# Tuning a minibinder against a fungal stress-response barrel protein

The target was a stress-response A/B barrel domain-containing protein from Agaricomycetes, or possibly one domain of it.

Target sequence: MGIYHIVLIKFTAGTADEEIERWKEAALGLQEKIPVIKKVEVGKKIPHPFDQGWDNAVIFHFGGVDEMQSYFPHHEHIAYQKAFSSIIQDRLCFDFDVE

Its binding site was a largely helical surface bordered by strands, with nonpolar side chains lying among charged ones. The 91-residue minibinder approached it with helix 3, helix 4 and the loop between them.

Starting binder: SIREAIEAMRELIRALRAGSGSNAEYARMLRRVKRRLERALGNPRRRAERLYDALDTVIDLLSDGFRIFASDLYQQFYAIYYQLRKLDRAQ

A model of the two together, with the target as the first chain:
Amino acid sequence: MGIYHIVLIKFTAGTADEEIERWKEAALGLQEKIPVIKKVEVGKKIPHPFDQGWDNAVIFHFGGVDEMQSYFPHHEHIAYQKAFSSIIQDRLCFDFDVE
Amino acid sequence: SIREAIEAMRELIRALRAGSGSNAEYARMLRRVKRRLERALGNPRRRAERLYDALDTVIDLLSDGFRIFASDLYQQFYAIYYQLRKLDRAQ
């Protein structure tokens, strides 16, 4: 029940593990800063030969489309994007509704 | 009218999808959306404060000069478009 906003991430080559951990902490912290987020999940990649080079994922859970659309322009979301823009080489966003 | 702001947003999303335009051009187009919304609402801050905050935030983002993925711009532009459509339906 709800919407999953799924983001796959490729990190910039040479990104330090400490900076990746700061990214994980910041992504999880959005849950407390942005009330419309029901849950943020970020984990550890399990290597797969067909993963096309994606390094990790973060999953945001929202109650519905209104909540998700209010998240994108939220100032805390944009601050998070700015803070980590240099370590993100590429992103793939996939949104789906679990009715 | 709000519909004029919605149409300006459609033009912006089309430009993004076509890969045409710079951040400066997108910012100019968003400022036009904001002006059309101001005309439509009369006293816009009271009726649509979050939407104006979103417009101002994205205009500032485009003006900052750091790299922005097209997928991020699409998410921002579509979120504004979505809110404009929602506001128009509430009229």

All structures and outcomes here were computed, and none was tested experimentally. Each round made several substitutions in the parent, the best design up to that point, and compared the variant with it.

## Round 1: R50->E and Q76->I

These substitutions were predicted to boost binding greatly. In binder helix 4, Q76 had packed against target F72 and hydrogen-bonded to its backbone, whereas isoleucine lay against target P73 and I78. Position 50, in helix 3, made no lasting contact before or after. Elsewhere, binder T57 reached target H75, and binder Q83 hydrogen-bonded to the backbone of target Q69. A better nonpolar fit at 76 was a plausible cause, though the charge reversal may have contributed. The variant became the parent.

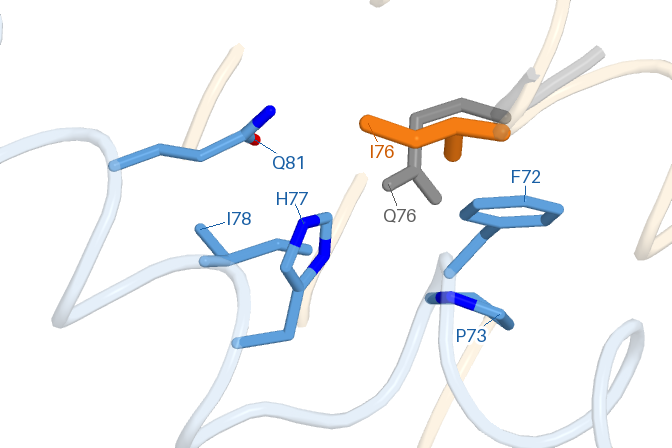
Binder Q76->I near target F72, P73 and I78, with the old side chain gray, the new one orange and target residues blue. Here and below, any dashes link polar atoms that lie close in one sampled model; the text counts only contacts that most of the models share.

## Round 2: A54->G, L61->W and I80->F

This combination was predicted to diminish binding. In helix 3, glycine gave up most of alanine's contact with target P73, while tryptophan kept leucine's partners, target I78 and K82, and added Q81. In helix 4, F80 rested on target P73, which isoleucine had only grazed. The contacts did not explain the setback, and the parent was retained.

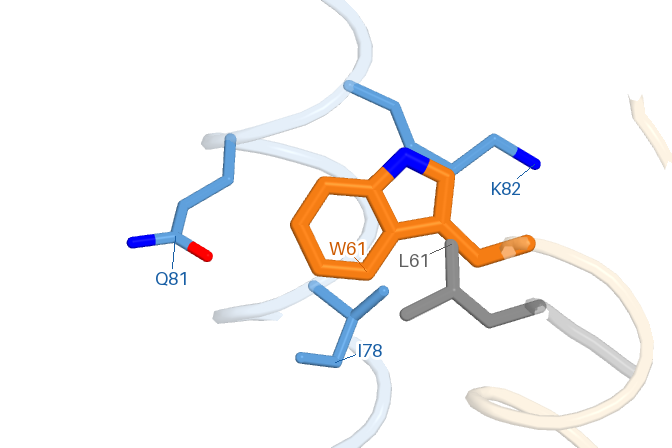
Binder L61->W beside target I78, Q81 and K82.

## Round 3: L61->V and K86->M

The pair was predicted to destabilize the complex. Valine, shorter than leucine, lost target K82 and scarcely reached I78. In helix 4, neutral methionine gave up the salt bridge from binder K86 to target D66. Either loss could have been responsible, and neither substitution was kept.

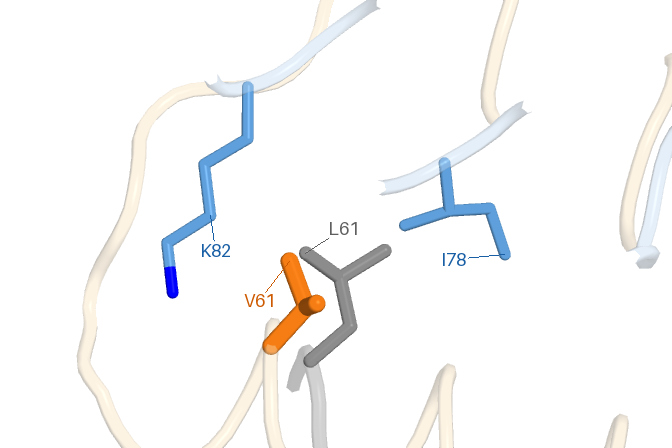
Binder L61->V beside target I78 and K82.

## Round 4: T57->Q, I76->Y and K86->G

Together, these were predicted to diminish binding. Q57, in helix 3, still touched target H75 but lost I78. Y76 exchanged target P73 for F72, kept I78 and hydrogen-bonded to Q81. Glycine removed the salt bridge to target D66, and binder A79, Y82 and Q83 also lost contacts. The new hydrogen bond apparently could not offset these losses, so the parent stood.

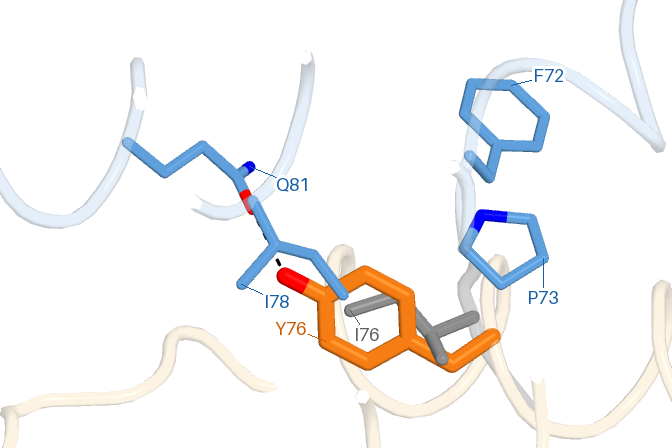
Binder I76->Y among target F72, P73, I78 and Q81.

## Round 5: L61->M, Y78->L, A79->V and Y82->T

This set was predicted to destabilize the complex severely. In binder helix 4, Y78 had covered target Q69, while Y82 had packed against target V65, D66 and Q69 and hydrogen-bonded to D66. Their smaller replacements held none of these contacts. Nearby V79 lost target F72, and M61 lost target K82. Removing both broad rings probably accounted for much of the decline. The variant was discarded.

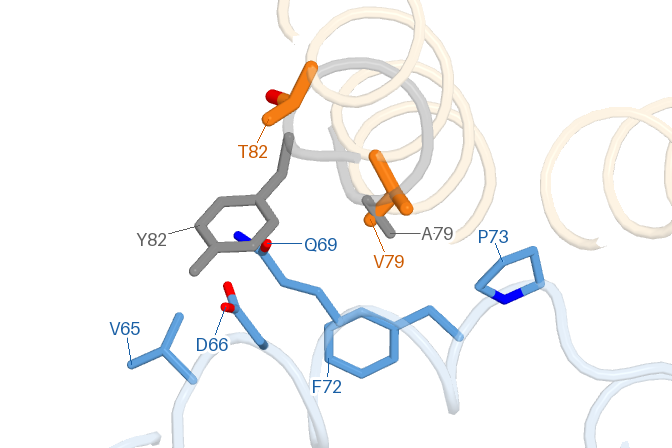
Binder A79->V and Y82->T facing target V65, D66, Q69, F72 and P73.

## Round 6: A54->I, V58->T, L61->E and Q75->Y

Binding was predicted to diminish sharply. In helix 4, Y75 extended beyond glutamine's partner, target F72, to H5, C93 and D95, hydrogen-bonding to the last. In helix 3, I54 stayed on target P73 and E61 formed a salt bridge with target K82. However, binder T58 and T57 both lost touch with target I78, and binder A79 and Q83 shed contacts too. More polar surroundings for target I78 may have outweighed the new bonds. The parent remained.

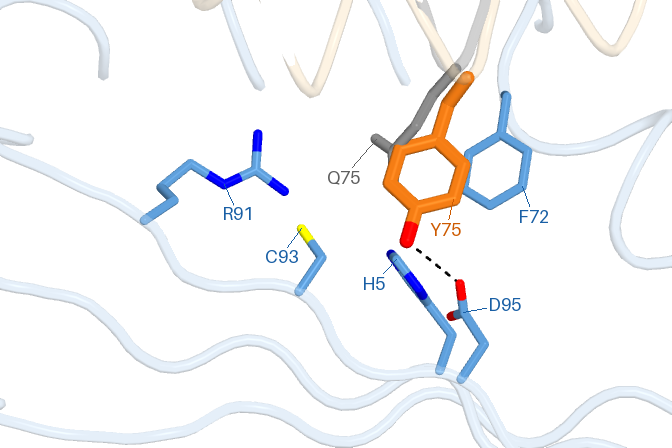
Binder Q75->Y near target H5, F72, C93 and D95.

## Round 7: L61->K and F66->L

These changes were predicted to destabilize the complex greatly. No reliable bound arrangement emerged, so only the old contacts offered clues. Binder L61 and the loop residue F66 had both leaned on target K82, with F66 also covering S85. Lysine may have repelled target K82, while leucine offered less surface than phenylalanine. Both were dropped.

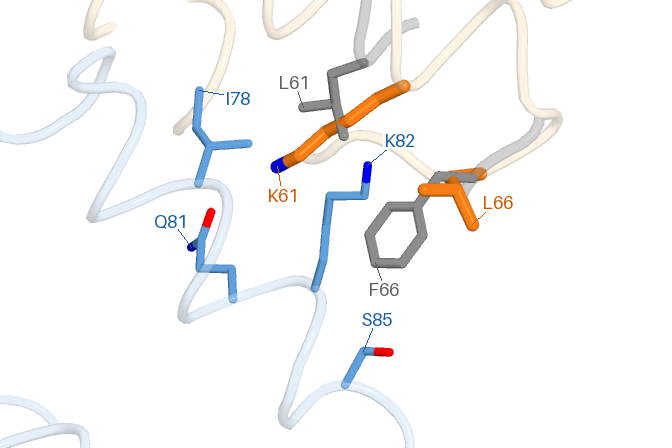
Binder L61->K and F66->L, laid onto the parent's pose near target I78, K82 and S85.

## Round 8: A54->Y, A79->I and I80->V

A steep fall in binding was predicted, and the binder could not be placed with confidence. In the parent, A54 had touched target P73, I80 had grazed it, and A79 had nestled against target Q69, F72 and P73. Larger side chains at 54 and 79 may have crowded this close approach. The parent was unchanged.

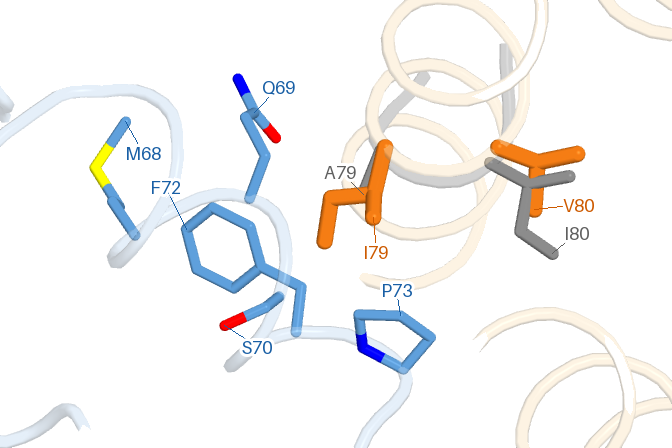
Binder A79->I and I80->V, laid onto the parent's pose near target Q69, F72 and P73.

## Round 9: A54->V, D72->A and K86->R

This variant was predicted to destabilize the complex markedly, leaving its docking uncertain. Binder D72, in helix 4, had hydrogen-bonded to target Q81 and formed a salt bridge with R91; alanine could do neither. That seemed the likeliest cause, although valine added bulk beside target P73 and arginine changed the shape of the charge facing target D66. None was retained.

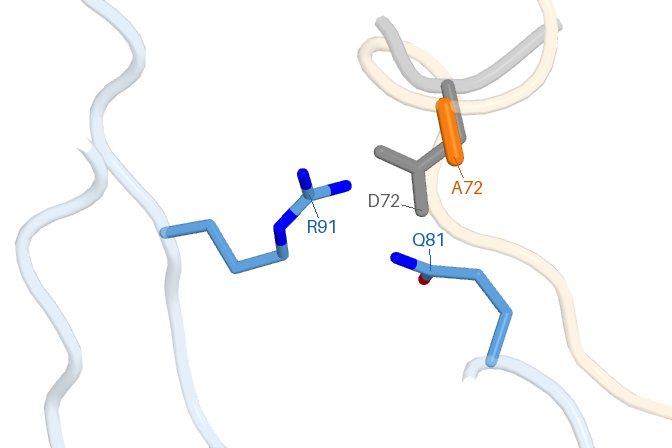
Binder D72->A opposite target Q81 and R91.

## Round 10: A54->M and F69->Y

The two substitutions were predicted to diminish binding. M54 kept target P73 and added S70. In the loop, F69 had only brushed target I88 and Q89, whereas tyrosine hydrogen-bonded to the Q89 backbone. These apparent gains left the result unexplained, and the parent stayed.

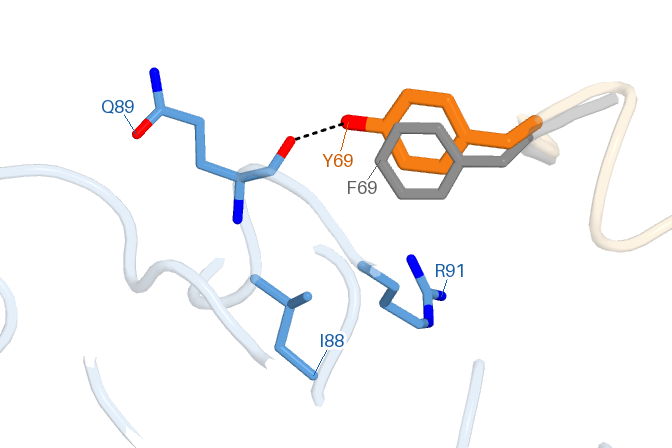
Binder F69->Y near target I88, Q89 and R91.

## Round 11: A54->S, V58->M, Y78->A and Y82->F

These were predicted to destabilize the complex substantially. S54 added a hydrogen bond to the backbone of target P73, and M58 packed more fully against target I78. But A78 lost target Q69, and F82, lacking a hydroxyl, lost the hydrogen bond to target D66 along with contact with V65. Binder D64 also lost its salt bridge to target K82. As in round 5, the result suggested that the tyrosine pair mattered. The variant was set aside.

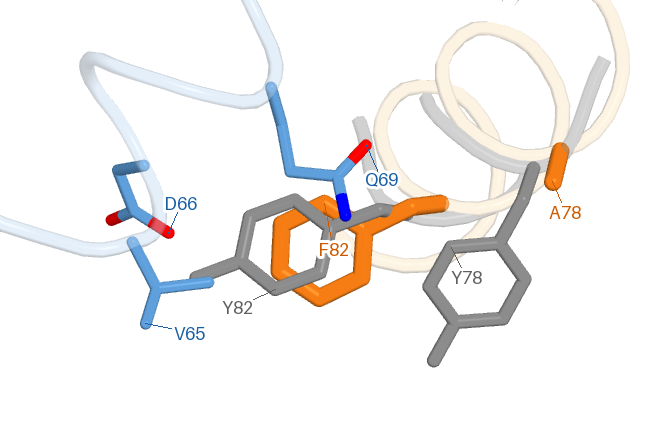
Binder Y78->A and Y82->F facing target V65, D66 and Q69.

## Round 12: L61->K, Q75->M and Q83->E

Binding was predicted to diminish greatly, with no dependable placement of the binder. Methionine replaced the glutamine resting on target F72. Glutamate at 83, in helix 4, could not donate glutamine's hydrogen bond to the backbone of target Q69. Lysine at 61 again raised the possibility of repulsion from target K82, though it was never tested alone. The parent was kept.

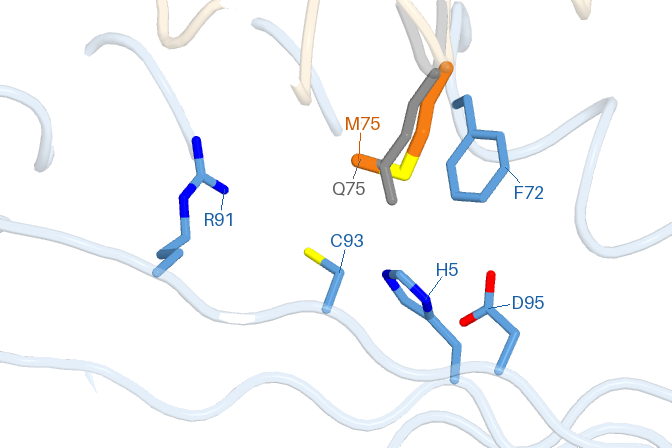
Binder Q75->M near target H5, F72, R91 and D95.

## Round 13: A54->G, S71->E and Q75->R

This combination was predicted to stabilize the complex. R75 preserved the packing against target F72 and added a salt bridge to D95. G54 only skimmed target P73, and position 71, in helix 4, made no lasting contact as either residue. Arginine's long, positively tipped side chain offered the clearest explanation, especially as G54 had also appeared in the weaker round 2 variant. All three passed into the new parent.

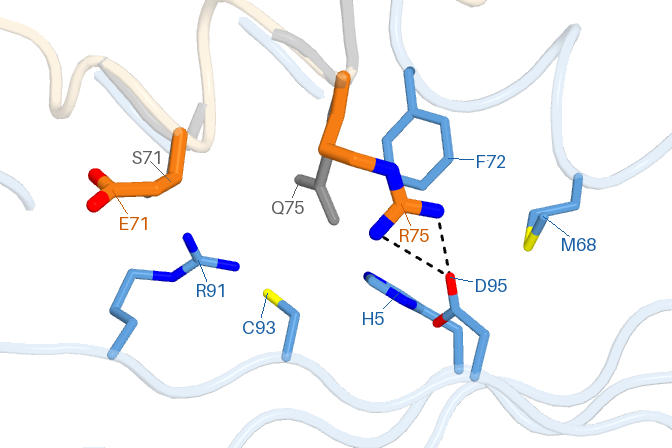
Binder Q75->R near target H5, F72 and D95.

## Round 14: L61->E, F69->W and I76->F

The set was predicted to diminish binding. E61 kept leucine's contacts and formed a salt bridge with target K82, while W69 spread from target R91 across I88, Q89 and D90. F76, however, lost target P73, and binder A79 and Q83 lost contacts with target F72 and Q69. As with tyrosine in round 4, a ring at 76 may have unsettled helix 4. The parent stood.

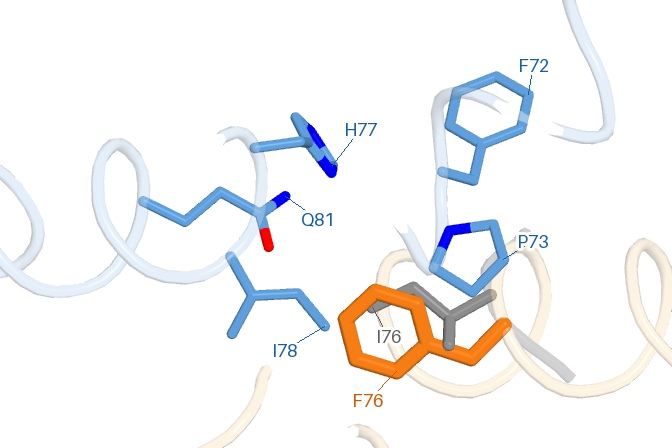
Binder I76->F among target F72, P73 and I78.

## Round 15: D64->S, A79->L and I80->M

A large destabilization of the complex was predicted, and no convincing bound structure appeared. Serine removed the helix 3 charge that had paired with target K82, and methionine replaced a residue at the fringe of target P73. Leucine enlarged position 79, echoing rounds 5 and 8 and suggesting little room there. The variant was discarded.

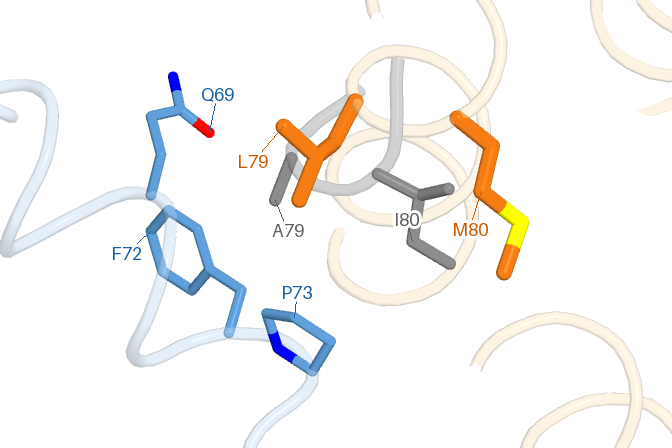
Binder A79->L and I80->M near target Q69, F72 and P73.

## Round 16: R46->E, L61->W, A79->G and I80->F

These substitutions were predicted to boost binding. W61 added target Q81 to I78 and K82, F80 settled on target P73, and G79 only grazed target Q69 and P73. Position 46, in helix 3, remained out of steady contact. Binder E50 now touched target H74 and hydrogen-bonded to H75, although binder F66 lost target K82 and S85, and binder I76 lost target F72.

W61 and F80 had made the same contacts in round 2, so their value seemed to depend on context. G79 may have made room for them, but E46, E71 and R75 also distinguished this variant. All four substitutions were kept.

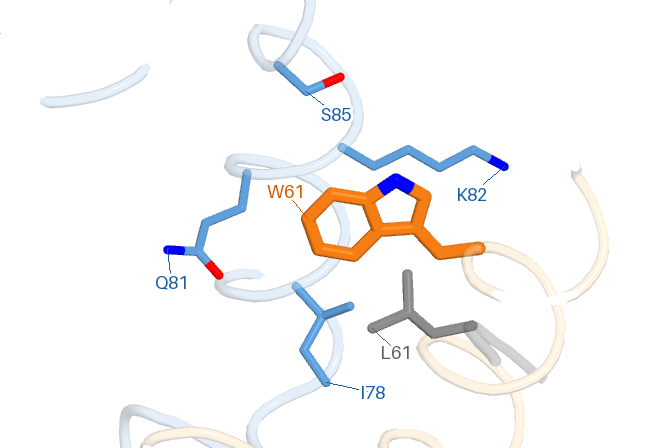
Binder L61->W beside target I78, Q81, K82 and S85.

## The final design

The round 16 variant, combining the substitutions of rounds 1, 13 and 16, was the best overall. It had a confidently modelled interface and was predicted to bind far better than the starting design.

Final binder: SIREAIEAMRELIRALRAGSGSNAEYARMLRRVKRRLERALGNPRERAEELYDGLDTVIDWLSDGFRIFAEDLYRIFYGFYYQLRKLDRAQ

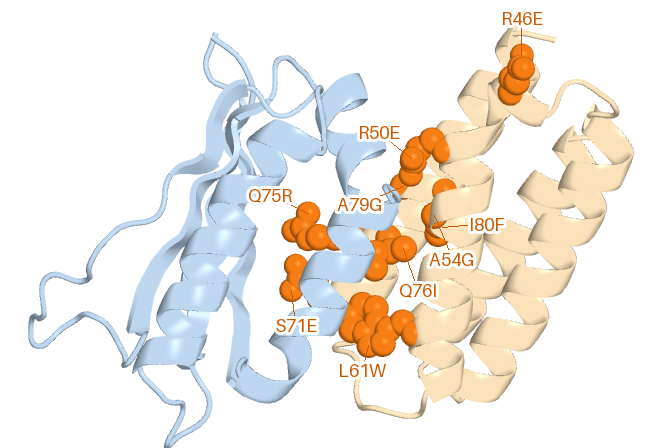
The final complex, with the target pale blue, the binder pale orange and side chains that differ from the start as orange spheres.

## What the target wants from a binder

The predictions favored nonpolar cover for target P73 and I78, supplied by binder V58, W61, I76 and F80 with help from T57. Small residues at binder 54 and 79 accompanied this packing. Binder Y78 and Y82 covered target Q69, with the Y82 hydroxyl bonding to target D66 and binder Q83 to the Q69 backbone.

Around these contacts, the predictions favored matched polar partners: binder D64 with target K82, D72 with target R91, R75 with target D95, and E50 with target H75.

They disfavored variants with larger residues at binder 54 or 79, lysine at 61, aromatic rings at 76, or replacements of the tyrosine pair, D64, D72 or K86. Because substitutions always came in groups, these preferences remained inferences, and added contacts alone were a poor guide to predicted binding.